The starting design is a 92-residue minibinder that lays its first and third helices against the target, a CCDC93 N-terminal domain-containing protein from Protostomia. Nothing here is measured in the laboratory: both the structures and the effects on binding are computed predictions.

Target sequence: DVKEDEDQNLKLQETIELLVASGFFRARIKGLSPFDKVVGGMVWCISVCSYDINVDLFFQENSTIGQKIALTEKIVNVLNLMKCPHRVDPHQIQGLDFIHIFPVVQWLVKKAIESRKDYEDENRSHALMHFNR

Starting binder: MLFQLADAAEYYLERAEELLEAGESSSSGEIRELLAAARETAEKGIRIVERFFEEEERSGGSASRSERSLHRNIGREFRAMLKYADDLEALL

A model of the two together, with the target as the first chain:
Amino acid sequence: DVKEDEDQNLKLQETIELLVASGFFRARIKGLSPFDKVVGGMVWCISVCSYDINVDLFFQENSTIGQKIALTEKIVNVLNLMKCPHRVDPHQIQGLDFIHIFPVVQWLVKKAIESRKDYEDENRSHALMHFNR
Amino acid sequence: MLFQLADAAEYYLERAEELLEAGESSSSGEIRELLAAARETAEKGIRIVERFFEEEERSGGSASRSERSLHRNIGREFRAMLKYADDLEALL
Repeated sequence: DVKEDEDQNLKLQETIELLVASGFFRARIKGLSPFDKVVGGMVWCISVCSYDINVDLFFQENSTIGQKIALTEKIVNVLNLMKCPHRVDPHQIQGLDFIHIFPVVQWLVKKAIESRKDYEDENRSHALMHFNR
Repeated sequence: MLFQLADAAEYYLERAEELLEAGESSSSGEIRELLAAARETAEKGIRIVERFFEEEERSGGSASRSERSLHRNIGREFRAMLKYADDLEALL
């Protein structure tokens, strides 16, 4: 179905752009598969958000497929603990169902950006660096 | 501090990449300066992360699991930025 393929590709692109905006630099890298970008990016956003959630997730780009599958299950459990309003199953992440993945990433990125702002405010850093003089 | 360093390093890399894609022959000096700034910034971030884990070792691991996870993940982002800077410089 051409329209569904176009919708999935559009959501893939939008997901990547959000992950880059969240600070997950590796989402820009061509050599990282879309699966690795999604899983690594979700781990990144959760790590930025999780001051109140004492859960430690590890993503390694060269993990076995079984390890990556197990990680998707942990991610879904953490999303439930975070009260994410968007439902996603591990198999939807594993199958790269970007139409269902995108709302979750959108929510996570928003939370991560909010958490970064709170973290920076608590540090009371007044040095806004001007990069050109 | 760590997030500010990451944002700055990414900015330098994006600017260098834009100049490379524009193909202006006179830009190679500016590109090298941007890549050097990106490396310096990422290396500062890496040193902060390394100091965090050195203090954890000395103190017996008092930081929360989520704080350790953040430092590990942002450290990996800084190292990826160094690799990317090397890749861009190789195109010069």

On binder helix 1, F3 rests against the target's W44, V48, R116 and Y119, while D7 forms a salt bridge with R116. E10 and L13 touch target F25, and E14 and E17 pair with R28. Helix 3 runs from the target loop spanning S50 to Q60, past W44, to F25 and R26, which binder residue E77 contacts. Each step mutates the best design so far, called the parent.

## Step 1: S66A/R76Q

In the presence of S66A/R76Q, predicted binding appears enhanced. Both positions lie on helix 3. R76 holds its positive charge close to the target's R26, whereas neutral Q76 hydrogen-bonds to that arginine and packs on F58, giving up a bond to the F59 backbone. A66 touches target S50 just as serine does. Relief of charge repulsion is a plausible explanation, though helix-friendly alanine may also contribute. Both mutations carry forward.

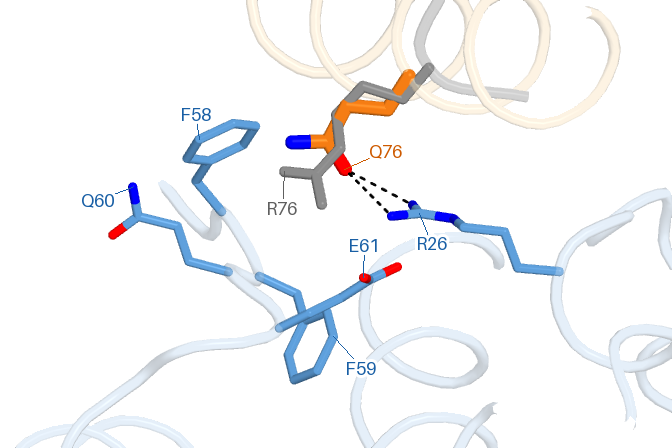
R76Q beside target R26, F58, F59 and Q60, with the old side chain gray, the new one orange and target residues blue. The close-ups each come from a single predicted structure, whose polar contacts are dashed; some don't hold up in repeat predictions, and the text doesn't count them.

## Step 2: A66Q/Y84E

If we introduce A66Q/Y84E, we see looser predicted binding. The longer Q66 only grazes the target around S50. Farther along helix 3, E84 still touches target F25, but offers a charged group in place of an aromatic ring, probably a poorer partner for phenylalanine. A salt bridge that the parent makes between binder E10 and target R28 also disappears. Either mutation could be responsible, and the parent stays.

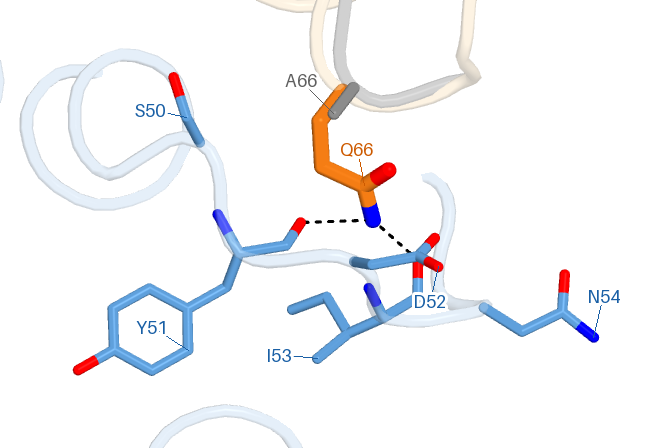
A66Q with target S50, Y51, I53 and N54.

## Step 3: A80L

Against the target, A80L makes for a worse predicted binder. Both alanine and leucine pack on target R26 from helix 3, and the mutant even gains contacts elsewhere, including a hydrogen bond from binder Q76 to the target's F59 backbone. The contacts do not explain the loss, although leucine may be too bulky for this spot. A80 is retained.

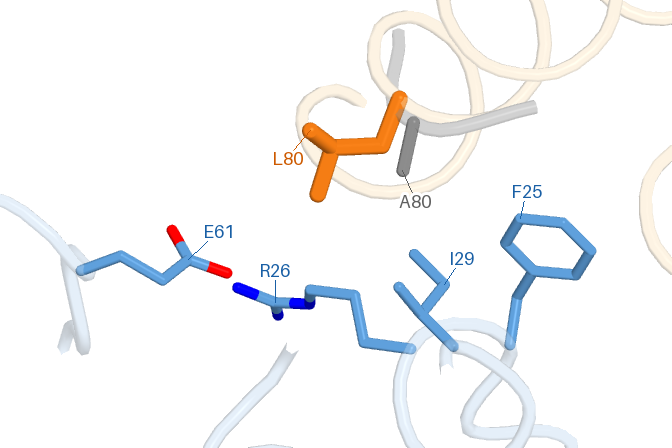
A80L with target F25, R26, I29 and E61.

## Step 4: D7Y/E77D

Predicted affinity after D7Y/E77D stands far below that of the parent. On helix 1, Y7 gives up the salt bridge to target R116 and touches R124 instead. On helix 3, D77 keeps the salt bridge to R26 but, being one carbon shorter than glutamate, loses contact with F24 and W44 and a hydrogen bond to the R26 backbone. Charge alone may not suffice at position 77, though the lost R116 pairing could also matter. Neither mutation is kept.

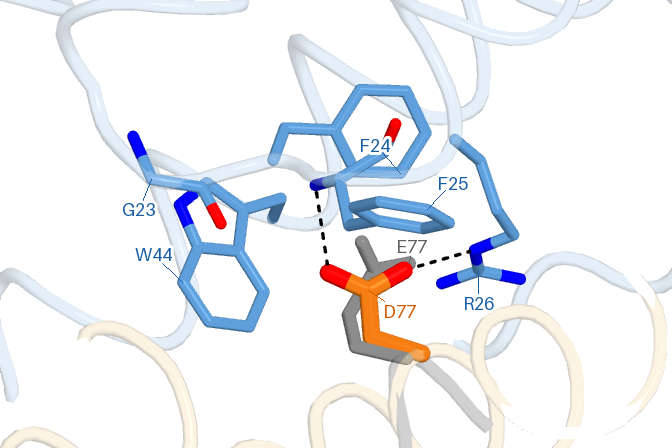
E77D with target F24, F25, R26 and W44.

## Step 5: E10N

For E10N, the prediction is binding essentially unchanged from the parent. This helix 1 position still packs on target F25, and its salt bridge to R28 becomes a hydrogen bond. A neutral polar group apparently serves about as well as a negative charge here. With no clear gain, the parent keeps E10.

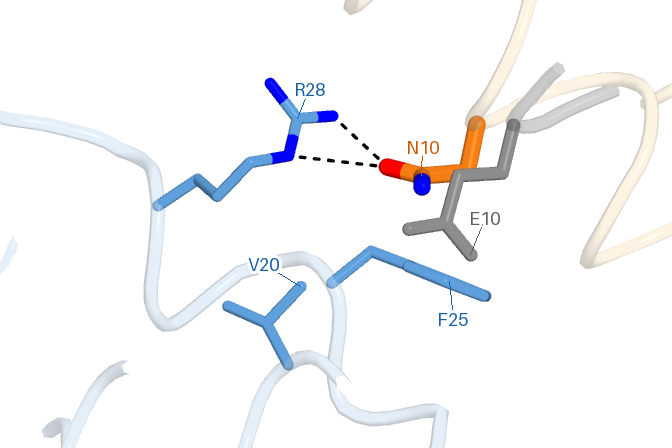
E10N with target V20, F25 and R28.

## Step 6: R72Y

It would seem that R72Y leaves predicted affinity higher. From helix 3, R72 forms a salt bridge with target D56 and packs on F58. Tyrosine keeps the F58 contact and adds both packing and a hydrogen bond with Q60. Meanwhile, binder residues R65 and R68 take over the pairing with D56. The likely benefit is that the ring covers more of the loop while the acid still has partners. This design becomes the parent.

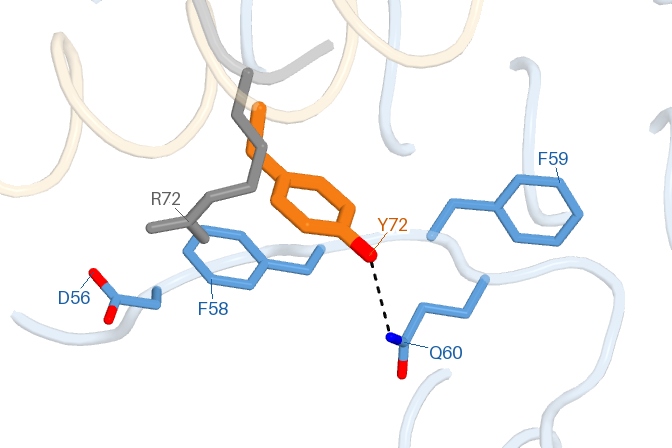
R72Y with target D56, F58, F59 and Q60.

## Step 7: R68W/L70Y

With R68W/L70Y present, modelled binding appears diminished. W68 cannot replace arginine's salt bridge to target D56 and only brushes F58. Y70 keeps leucine's contact with target S47 but loses V48. Neighbors on helix 3 suffer too: S69 stops packing on L57, Y72 stops packing on Q60, and N73 loses its hydrogen bond to S47. The two large rings may unsettle the helix against the target, and both are discarded.

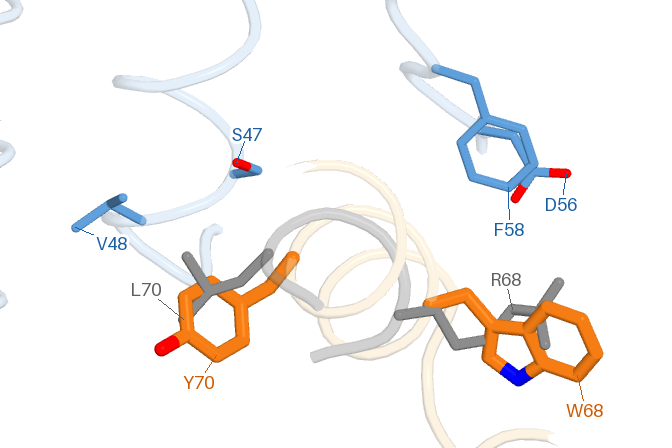
R68W and L70Y with target S47, V48, D56 and F58.

## Step 8: Y72N

Introducing Y72N gives much looser predicted binding. Asparagine still touches target F58, but makes neither of tyrosine's contacts with Q60. Binder N73 also loses hydrogen bonds to target S47 and the L57 backbone, and new bonds from Q76 evidently do not compensate. Together with step 6, this suggests that position 72 benefits from a large side chain spanning F58 and Q60. Y72 stays.

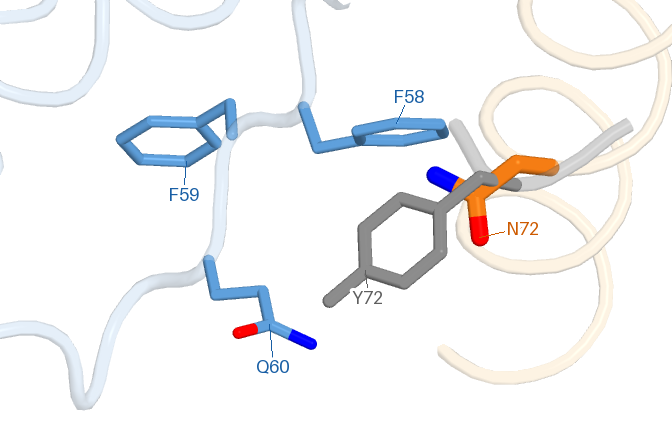
Y72N with target F58, F59 and Q60.

## Step 9: E10Y/S69Y

E10Y/S69Y makes for a far worse binder in the prediction. Y10 packs on target V20 and F25 but forfeits the R28 salt bridge. On helix 3, little S69 nestles against target L57 and hydrogen-bonds to its backbone, while Y69 engages V55, D56 and F58 instead. The salt bridge from binder R68 to D56 is lost as well. Since step 5 tolerates a neutral residue at position 10, crowding at 69 is a reasonable suspect, though it is not tested alone. The parent stands.

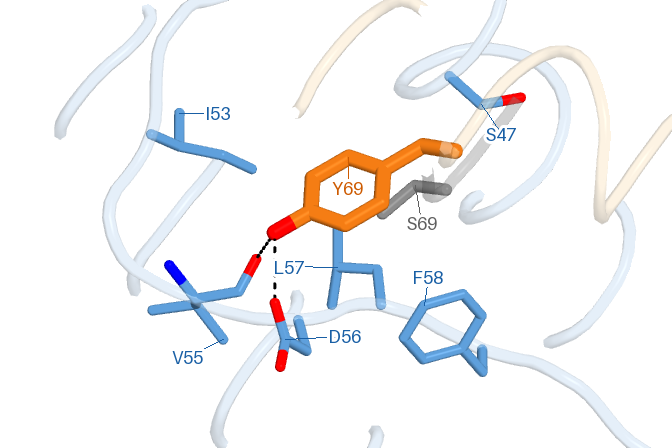
S69Y with target V55, D56, L57 and F58.

## Step 10: L13Y/Q76Y

After L13Y/Q76Y, computed affinity falls well below the parent's. Y13 packs on target F25 from helix 1, as leucine does. Q76 makes only glancing contact with target R26 and F59 in this parent, and Y76 packs on R26 and Q60. However, binder E10 loses its contact with F25, and S69 its packing on L57. The added bulk may disturb neighboring contacts, but we cannot assign the loss to either ring. Both are dropped.

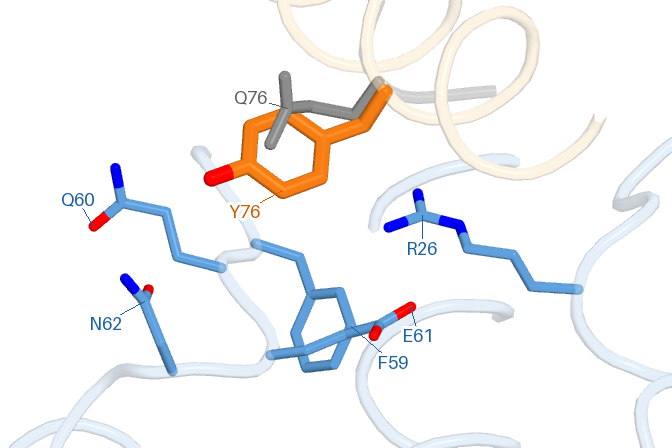
Q76Y with target R26, F59, Q60 and E61.

## Step 11: R68M/M81P

For R68M/M81P, the predicted result is greatly weakened binding. Methionine at 68 removes a salt bridge to target D56 and scarcely reaches F58. P81 still touches target F25, but proline lacks the backbone NH that a helix needs for hydrogen bonding, so it may distort helix 3. Both costs are plausible, and the parent is unchanged.

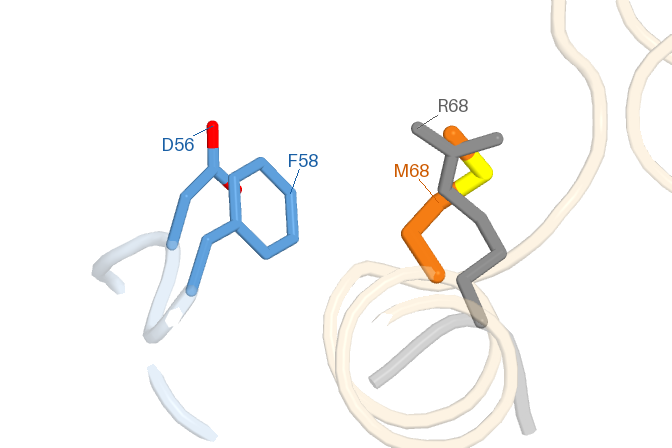
R68M with target D56 and F58.

## Step 12: E77Y/Y84V

E77Y/Y84V seems to leave predicted affinity far lower. The complex no longer has a reliable modelled arrangement, so we can only consider what is removed. E77 packs on target F24, F25, R26 and W44, hydrogen-bonds to the F25 backbone and forms a salt bridge with R26. Tyrosine is bulkier and cannot supply that charge, while valine at 84 takes away a ring that lies against F25. Neither carries forward.

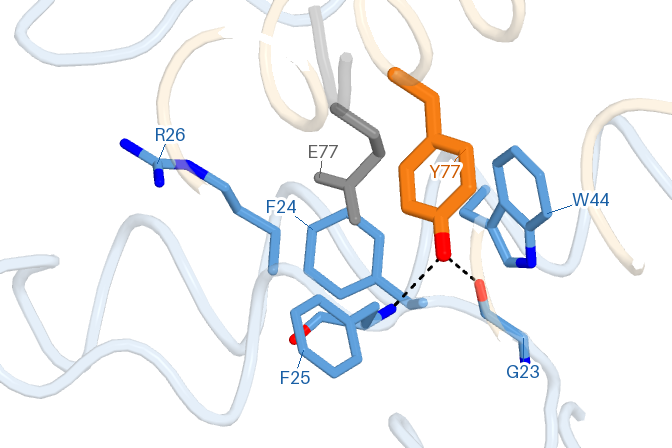
E77Y with target F24, F25, R26 and W44.

## Step 13: R65K/N73V

In the presence of R65K/N73V, predicted binding appears sharply diminished. Both sit on helix 3. K65 preserves arginine's salt bridge to target D56. N73 hydrogen-bonds to target S47 and the backbones of L57 and F59, whereas V73 merely packs on W44 and S47. Binder S69 also loses its hold on L57. Valine's side chain cannot satisfy exposed backbone groups, making it the likelier cause. The pair is rejected.

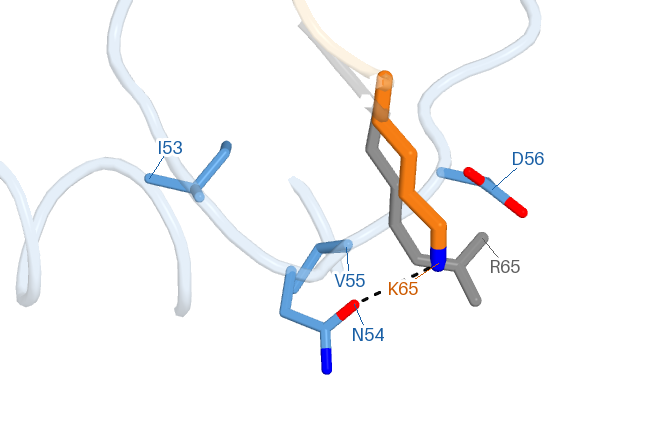
R65K with target I53, N54, V55 and D56.

## Step 14: F3L/R65K

If we introduce F3L/R65K, we see tighter predicted binding. On helix 1, L3 keeps the hydrophobic contacts with target W44 and V48 but leaves R116 and Y119. K65 retains the D56 salt bridge and packing on N54 and V55, adding I53 while losing a hydrogen bond to the N54 backbone. Neither mutation can be credited alone, but lysine's presence in this better design points further toward N73V as the trouble in step 13. Both mutations join the parent.

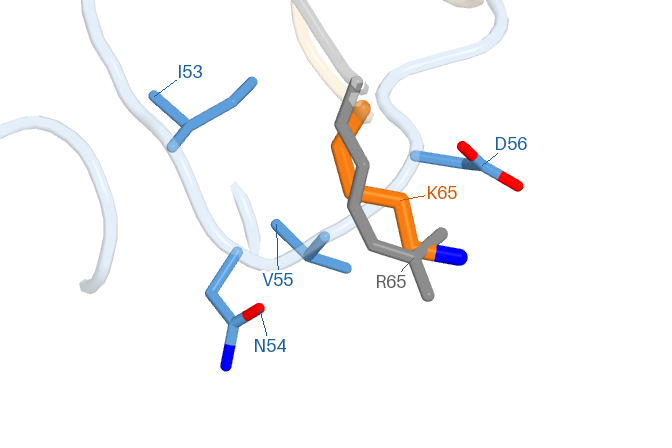
R65K with target I53, N54, V55 and D56.

## Step 15: L3E/E77W

Against the target, L3E/E77W yields a much worse predicted binder, with no trustworthy placement from which to read new contacts. L3E puts a charge where the parent meets the hydrophobic target residues W44 and V48. E77W replaces the acid paired with target R26 by a bulky, neutral ring. Either mismatch could be damaging, and the parent stays.

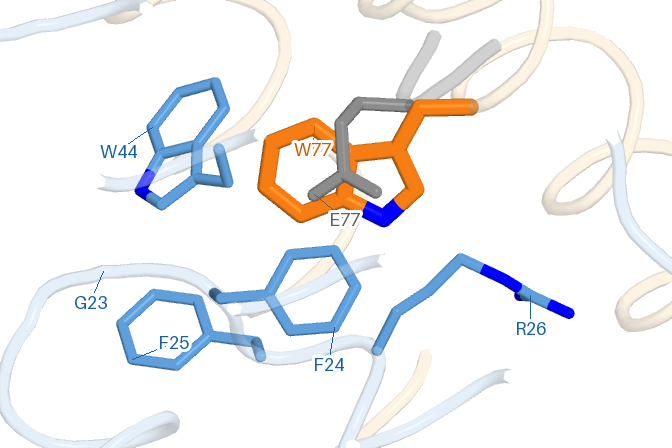
E77W with target F24, F25, R26 and W44.

## Step 16: E10K/L13I

Predicted affinity after E10K/L13I stands about level with the parent's. I13 packs on target F25 like leucine. K10 also touches F25 and hydrogen-bonds to the G23 backbone, but loses the R28 salt bridge and brings positive charge near R116. Binder E17 picks up a salt bridge to R28, which may offset the loss. Neither mutation is adopted.

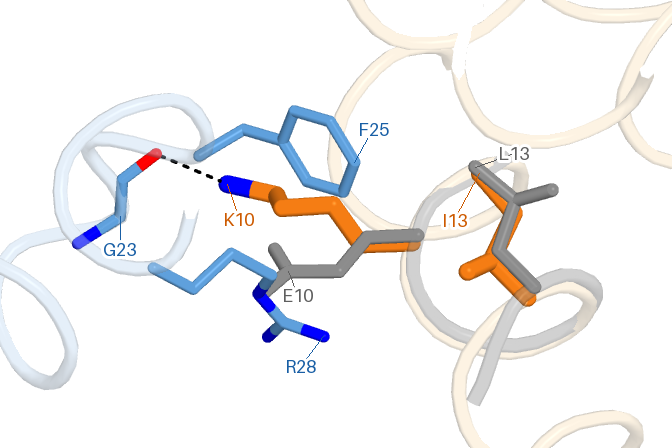
E10K and L13I with target G23, F25 and R28.

## The resulting design

The best design overall comes from step 14 and carries F3L/R65K/S66A/R72Y/R76Q. It is predicted to bind far better than the start, with a confidently modelled interface.

Final binder: MLLQLADAAEYYLERAEELLEAGESSSSGEIRELLAAARETAEKGIRIVERFFEEEERSGGSASKAERSLHYNIGQEFRAMLKYADDLEALL

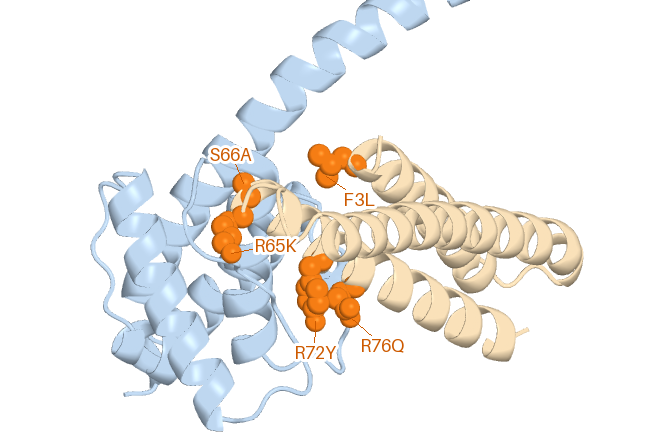
The whole final complex, with the target pale blue, the binder pale orange and side chains that differ from the start as orange spheres.

## What this target wants

The predictions favor a helix 3 that fits closely along the target loop. The clearest evidence is for tyrosine at binder position 72, spanning target F58 and Q60. The better designs also keep positive residues at 65 and 68 beside D56, and small polar S69 and N73 to hydrogen-bond with the loop backbone.

Near target F25 and R26, the predictions favor glutamate at 77, alanine at 80 and probably neutral glutamine at 76. Every replacement of E77 fares very poorly, although each comes with a second mutation. Binder L13, M81 and Y84 provide hydrophobic cover for F25, while L3 and I74 do the same for W44. On helix 1, acids pair with target R116 and R28, though position 10 accepts other polar residues.

The changes to avoid, on these predictions, are shrinking position 72, enlarging position 80, and probably crowding 69, removing the hydrogen bonds at 73, placing a charge at 3 or putting proline within helix 3.